Tuning a minibinder against a Campylobacter nitroreductase family protein

The target was a nitroreductase family protein from Campylobacter, with the sequence: MDIKNAIKFRHACKIFDENKKIKAEDFDSIIESARLSPSSLGMEHWDLLLVENKEIREKLKIECWNQAQITTASHLLVVYAKISDLKPGSEYIKDMISRRVDKNREQHEQYITKIEGFIKSNVGLSDDKIFAWSKAQCFLACENMMLMAATLGIDSCPIEGWFSEENLHKILNNNSKDRRIAMLLTFGYRLNQQKPKIRRSKDEILSIV

The starting binder had the sequence: MSKISKKNANKYKDIIVKLWESPDKNEERNNLIKYLIDLLKKEYGLDPVVIFDDDGSGPSVELVEIKK

All structures and effects on binding were predicted by computation, and none was measured in an experiment.

The first variant changed binder asparagine 30 to isoleucine, isoleucine 33 to valine, lysine 41 to phenylalanine and aspartate 53 to isoleucine. Asn30 and Ile33 had rested against target Phe163, while Lys41 and Asp53 formed salt bridges with target Glu58 and Lys195. The variant scored below the starting design, which remained the reference, meaning the best design so far. It could not be placed reliably on the target, but removing charged partners was a plausible cost.

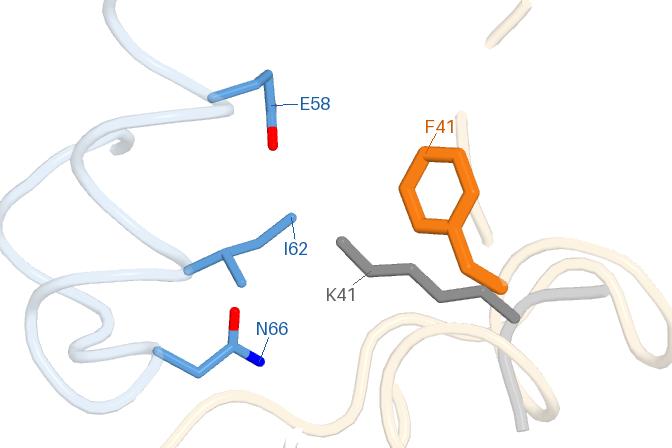
Lysine 41 to phenylalanine near target Glu58, Ile62 and Asn66, with the old side chain gray, the new one orange and target residues blue. Each close-up shows one of several predicted models, with close polar atoms joined by dashes; the text goes by what most predictions agree on, which may be fewer bonds.

Next came tryptophan 20 to isoleucine, lysine 41 to tyrosine, valine 49 to threonine and valine 50 to tyrosine. Trp20 had touched target Trp65 and Phe163, Lys41 target Glu58, and Val49 target Ala68, while Val50 paired its backbone with target Asn66 and Ala68. Computed binding went down sharply. With no dependable model of the complex, the loss could not be traced to any one mutation.

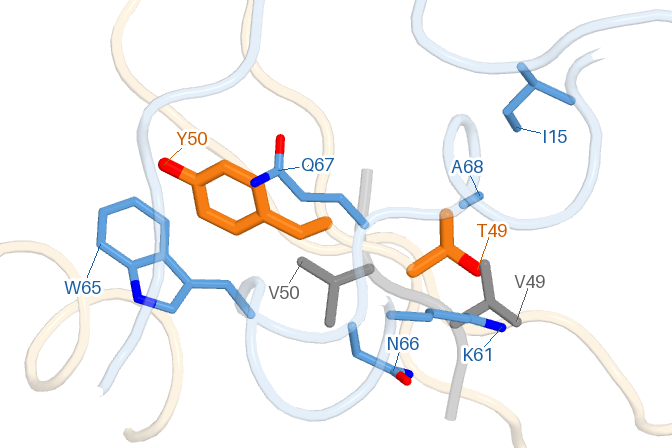
Valine 50 to tyrosine and valine 49 to threonine, beside target Trp65, Asn66 and Ala68.

Another variant changed tryptophan 20 to aspartate, valine 49 to glutamine, valine 50 to asparagine and aspartate 54 to glutamate. The first three sat along target residues 65 to 68, and Asp54 had paired with target Lys14. The prediction was about level, so the reference stayed. Asp20 and Asn50 hydrogen bonded to target Trp65, Gln49 reached target Lys61, and Glu54 shifted toward target Lys195. The backbone pairing survived, and the new polar contacts may have offset those lost.

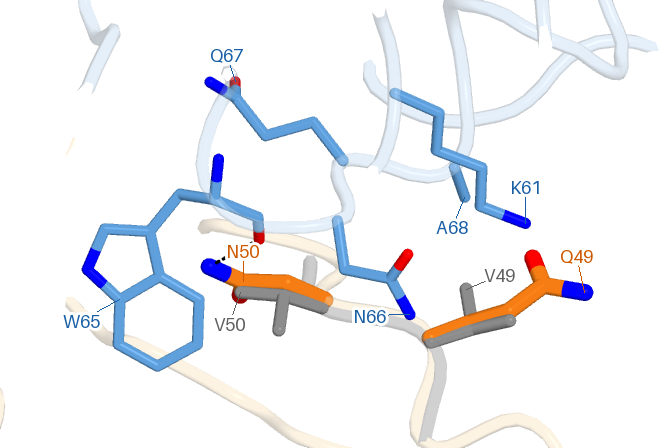
Valine 50 to asparagine and valine 49 to glutamine, beside target Lys61, Trp65 and Ala68.

In the binder's second helix, isoleucine 33 to leucine was combined with isoleucine 37 to lysine. These isoleucines had leaned on target Phe163 and Asn66, respectively. The variant came out far behind in the prediction, and its placement was uncertain. A charge at a packed position may have been costly, although the altered shape at 33 could also have mattered.

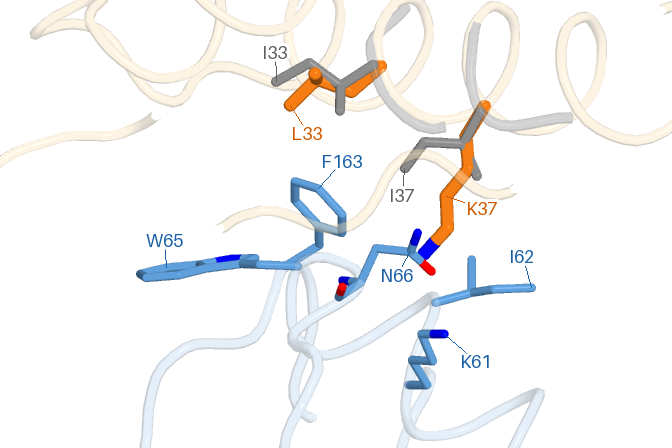
Isoleucine 33 to leucine and isoleucine 37 to lysine, overlaid on the reference pose near target Trp65, Asn66 and Phe163.

Asparagine 30 to leucine and valine 49 to glutamate replaced residues touching target Phe163 and Ala68. Computed binding hardly moved, and neither was kept. Glu49 formed a salt bridge with target Lys61, but binder Lys41 lost its bridge to target Glu58, and Leu30 only grazed target Phe163. The gain and losses may have cancelled.

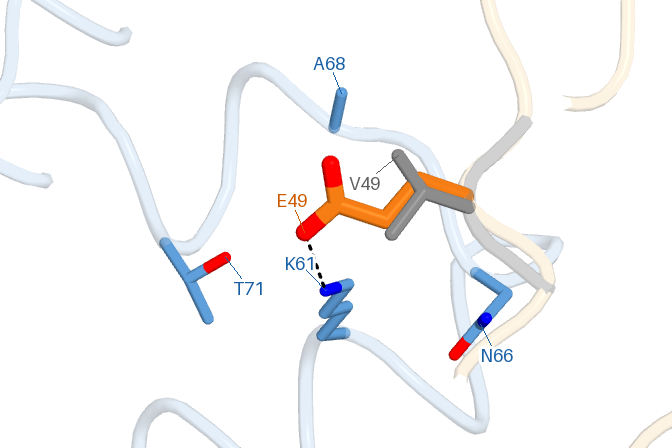
Valine 49 to glutamate, near target Lys61, Asn66, Ala68 and Thr71.

The next variant changed lysine 41 to aspartate, proline 48 to isoleucine, isoleucine 51 to proline and phenylalanine 52 to methionine. Lys41 had paired with target Glu58, and the Pro48 backbone bonded to target Asn66. Ile51 had brushed target Lys14, Ile15 and Ala68, while Phe52 lay against target Trp65 and Gln67. The calculation strongly disfavored this set and gave no trustworthy arrangement. Aspartate might have repelled target Glu58, and proline, lacking a backbone amide hydrogen, might have disrupted the binder's first strand.

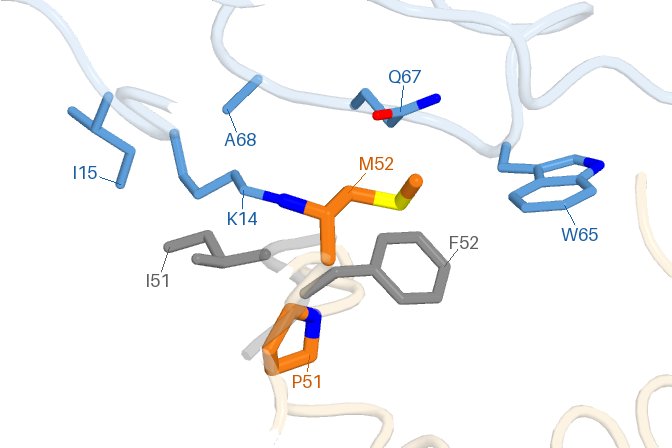
Phenylalanine 52 to methionine and isoleucine 51 to proline, near target Lys14, Ile15, Trp65 and Gln67.

On that same strand, valine 49 to leucine and valine 50 to methionine lengthened side chains that had touched target Ala68 and Asn66. This variant was predicted to bind better and became the reference. Leu49 stayed on target Ala68, while Met50 kept the backbone pairing and also reached target Trp65. Binder Lys41 gained a hydrogen bond to target Asn66. Flexible methionine packs well against aromatic rings, which may have helped, although the two mutations were not separated here.

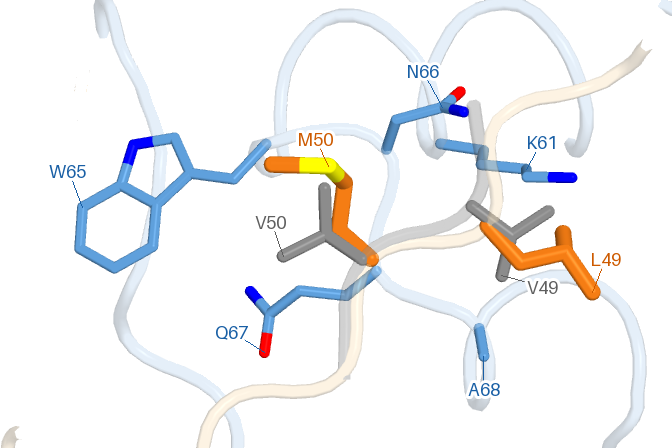
Valine 50 to methionine and valine 49 to leucine, beside target Trp65, Asn66 and Ala68.

From there, asparagine 30 to methionine was tried with methionine 50 to histidine. Asn30 had touched target Phe163, and Met50 target Trp65 and Asn66. The pair scored far below the reference. Met30 contacted target Trp65 and Phe163, whereas His50 traded side-chain packing for a hydrogen bond to the backbone of target Trp65. Since asparagine had been tolerated at 50, a rigid ring seemed a likelier problem than polarity, though Met30 could have shared the blame.

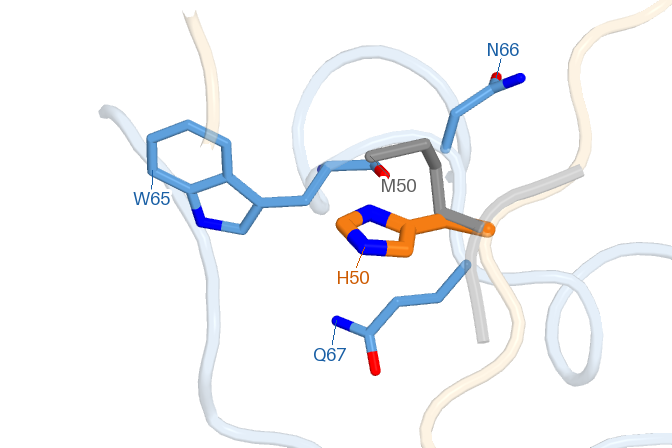
Methionine 50 to histidine, beside target Trp65, Asn66 and Gln67.

Isoleucine 37 to valine shortened a side chain resting on target Asn66, and aspartate 54 to threonine removed the charged partner of target Lys14. The result was roughly a tie, leaving the reference in place. Val37 still reached target Asn66, while Thr54 made only slight contact with target Lys14. That salt bridge thus appeared dispensable, as ion pairs exposed to water often are.

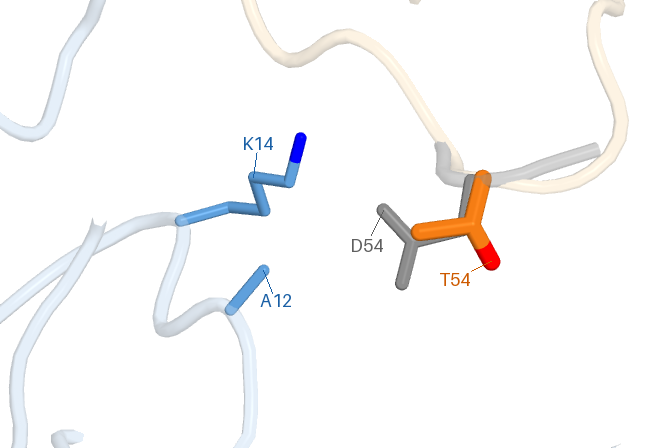
Aspartate 54 to threonine, near target Ala12 and Lys14.

Tryptophan 20 to phenylalanine was then paired with serine 60 to threonine. Trp20, in the first helix, had met target Trp65 and Phe163, whereas Ser60, in the second strand, had no lasting target contact. Computed binding went up, and both mutations entered the reference. Phe20 kept the same aromatic partners, Thr60 stayed out of contact, and binder Asp55 gained a salt bridge to target Lys195. The smaller ring may have fitted more easily, but an indirect effect of threonine, which favors strands, was also possible.

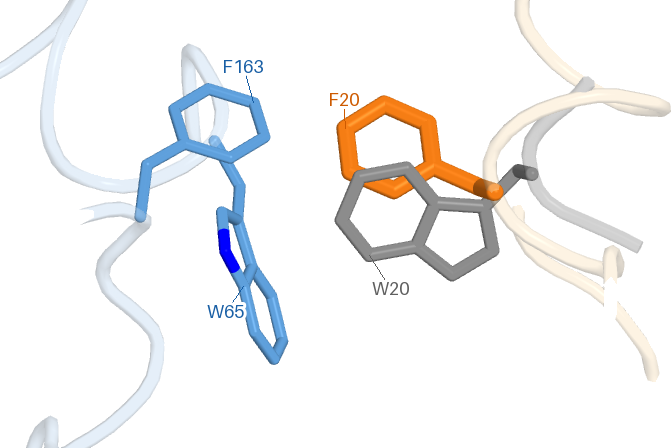
Tryptophan 20 to phenylalanine, beside target Trp65 and Phe163.

The following variant changed lysine 34 to isoleucine, isoleucine 37 to asparagine, leucine 49 to tyrosine and isoleucine 51 to glutamate. Lys34 had bridged to target Glu63 and lain against target Phe163, and the others touched target Asn66, Ala68 and Lys14, respectively. It was predicted to bind much worse. Tyr49 spread across the target and hydrogen bonded to its Glu18, but the Glu63 bridge vanished, as did the contact of binder Met50 with target Trp65. These losses, or a polar residue at 37, may have outweighed the added contacts.

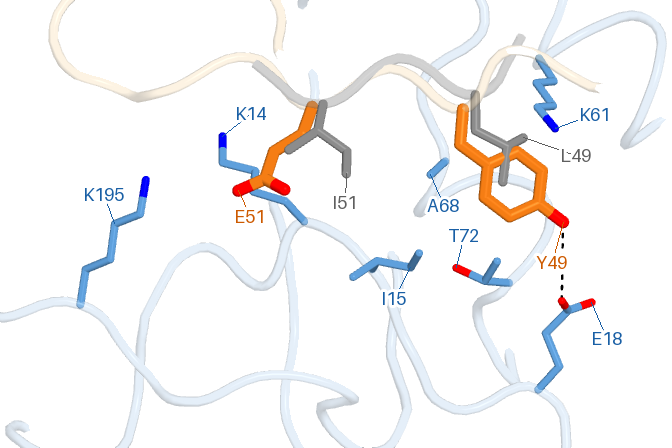
Leucine 49 to tyrosine and isoleucine 51 to glutamate, near target Lys14, Glu18, Lys61 and Ala68.

Glutamate 21 to lysine came next, with methionine 50 to valine. Glu21 had no stable partner on the target, while Met50 lay against target Trp65 and Asn66. The calculation showed no real preference, so the reference was retained. Lys21 found no partner either, and Val50 lost target Trp65 but preserved the backbone pairing. Methionine's extra reach therefore seemed unnecessary.

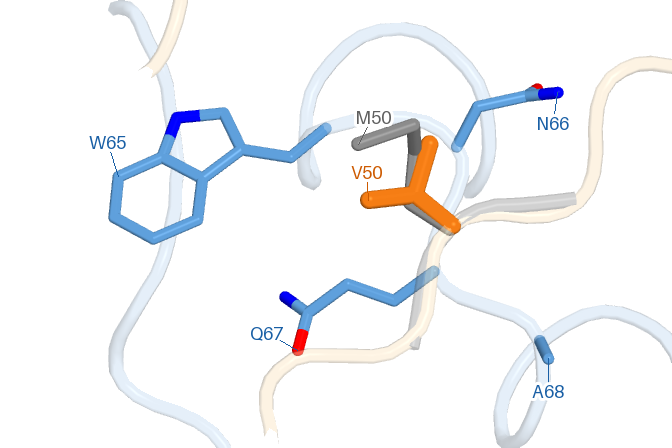
Methionine 50 to valine, beside target Trp65, Asn66, Gln67 and Ala68.

Those two mutations were tried again, joined by asparagine 26 to serine and leucine 49 to serine. Asn26 sat in a loop without steady target contact, and Leu49 had touched target Ala68. This variant came out ahead in the prediction, and all four mutations were carried forward. Ser49 hydrogen bonded to target Lys61, binder Ile51 reached target Ile15, and binder Lys41 no longer sat close to the like charge of target Lys61. Comparison with the previous variant pointed to the serines, perhaps chiefly Ser49, since Ser26 remained off the interface.

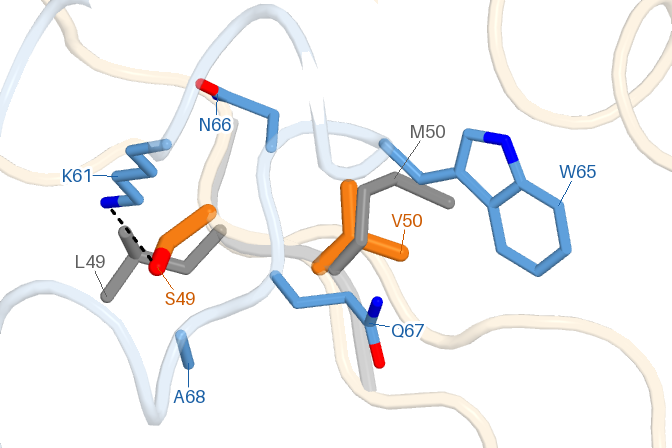
Methionine 50 to valine and leucine 49 to serine, beside target Lys61, Asn66 and Ala68.

Lysine 34 to arginine was tested alongside leucine 63 to phenylalanine. Lys34 had engaged target Glu63 and Phe163, while the binder's own Leu63, in its second strand, made no regular target contact. Computed binding fell steeply. Arg34 kept the same partners and Phe63 gained none, so the contacts did not explain the drop.

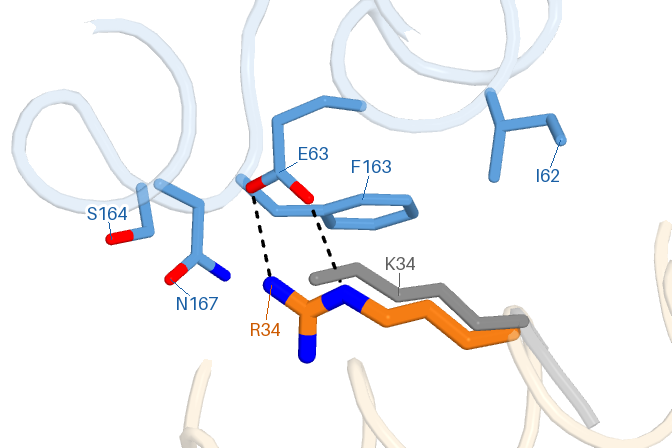
Lysine 34 to arginine, near target Ile62, Glu63 and Phe163.

Isoleucine 37 to glutamate and serine 49 to glycine replaced residues that had contacted target Asn66 and Lys61. The variant scored far below the reference. Glu37 still touched target Asn66, but Gly49 lost the hydrogen bond, and binder Ile51 left target Ile15. Glycine may have loosened the strand, and a charge at 37 was again a suspect.

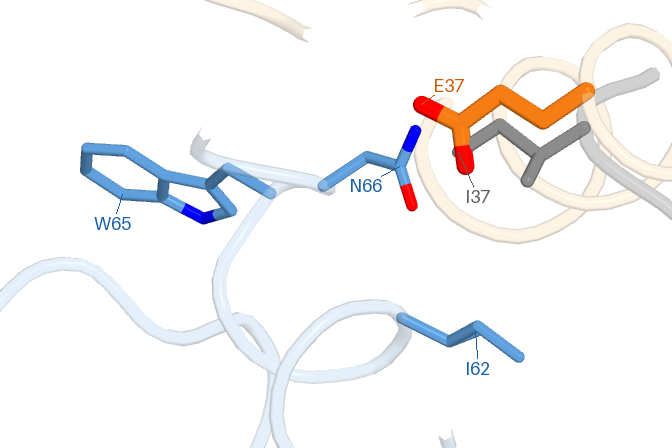
Isoleucine 37 to glutamate, near target Ile62, Trp65 and Asn66.

Asparagine 30 to tyrosine was combined with phenylalanine 52 to leucine. Asn30 had rested on target Phe163, and Phe52 on target Trp65 and Gln67, with a backbone hydrogen bond to target Lys14. The pair was heavily disfavored by the calculation. Both new residues kept those partners, leaving the cause unclear. Leucine may have covered the tryptophan less well than a flat ring, or tyrosine may have been too bulky.

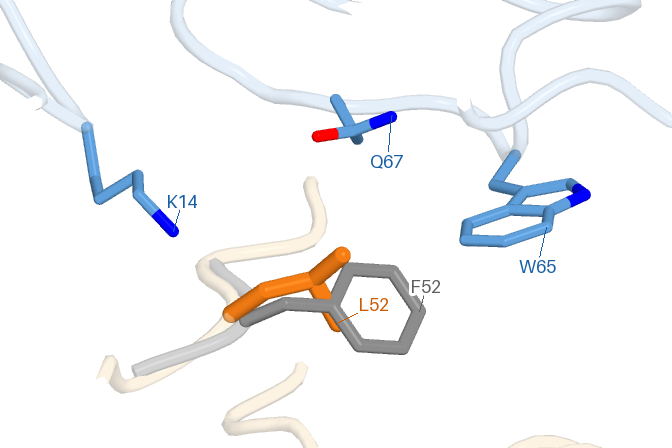
Phenylalanine 52 to leucine, near target Lys14, Trp65 and Gln67.

The best design overall was the variant that introduced Ser26 and Ser49, and it was predicted to bind far better than the start. It also carried Phe20, Lys21 and Thr60, with position 50 back at valine.

Its sequence was: MSKISKKNANKYKDIIVKLFKSPDKSEERNNLIKYLIDLLKKEYGLDPSVIFDDDGSGPTVELVEIKK

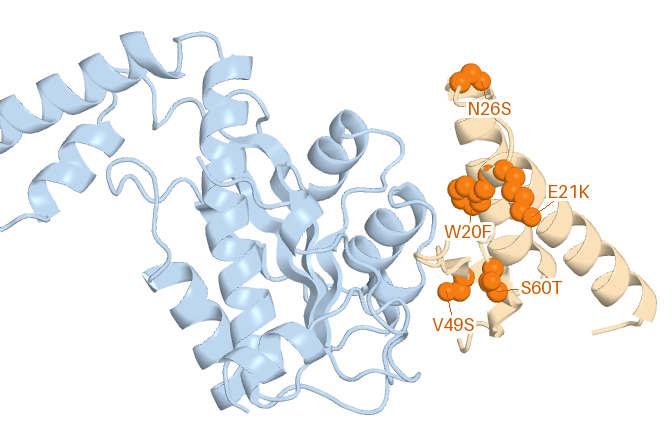
The whole final complex, with the target pale blue, the binder pale orange and side chains that differ from the start as orange spheres.

Taken together, the predictions favored a binder strand whose backbone at position 50 paired with target Asn66 and Ala68. Valine or methionine suited that position, and asparagine was tolerated. Position 49 accepted varied side chains, with the best design using serine to hydrogen bond to target Lys61. Target Trp65 and Phe163 were best served by a packing surface of binder Phe20, Asn30, Ile33 and Phe52, with a branched hydrophobic residue at 37 against target Asn66. Binder Lys34, Lys41 and Asp47 supplied opposite charges for target Glu63, Glu58 and Lys61, whereas the charge at binder position 54 seemed optional.

The predictions disfavored variants with polar or charged residues at 37, rings at 50, proline or glycine newly placed in the pairing strand, or replacements for binder Ile33, Lys34, Lys41 or Phe52. Each of those mutations came with others, so the case against it rested on the variants that carried it and not on an isolated effect.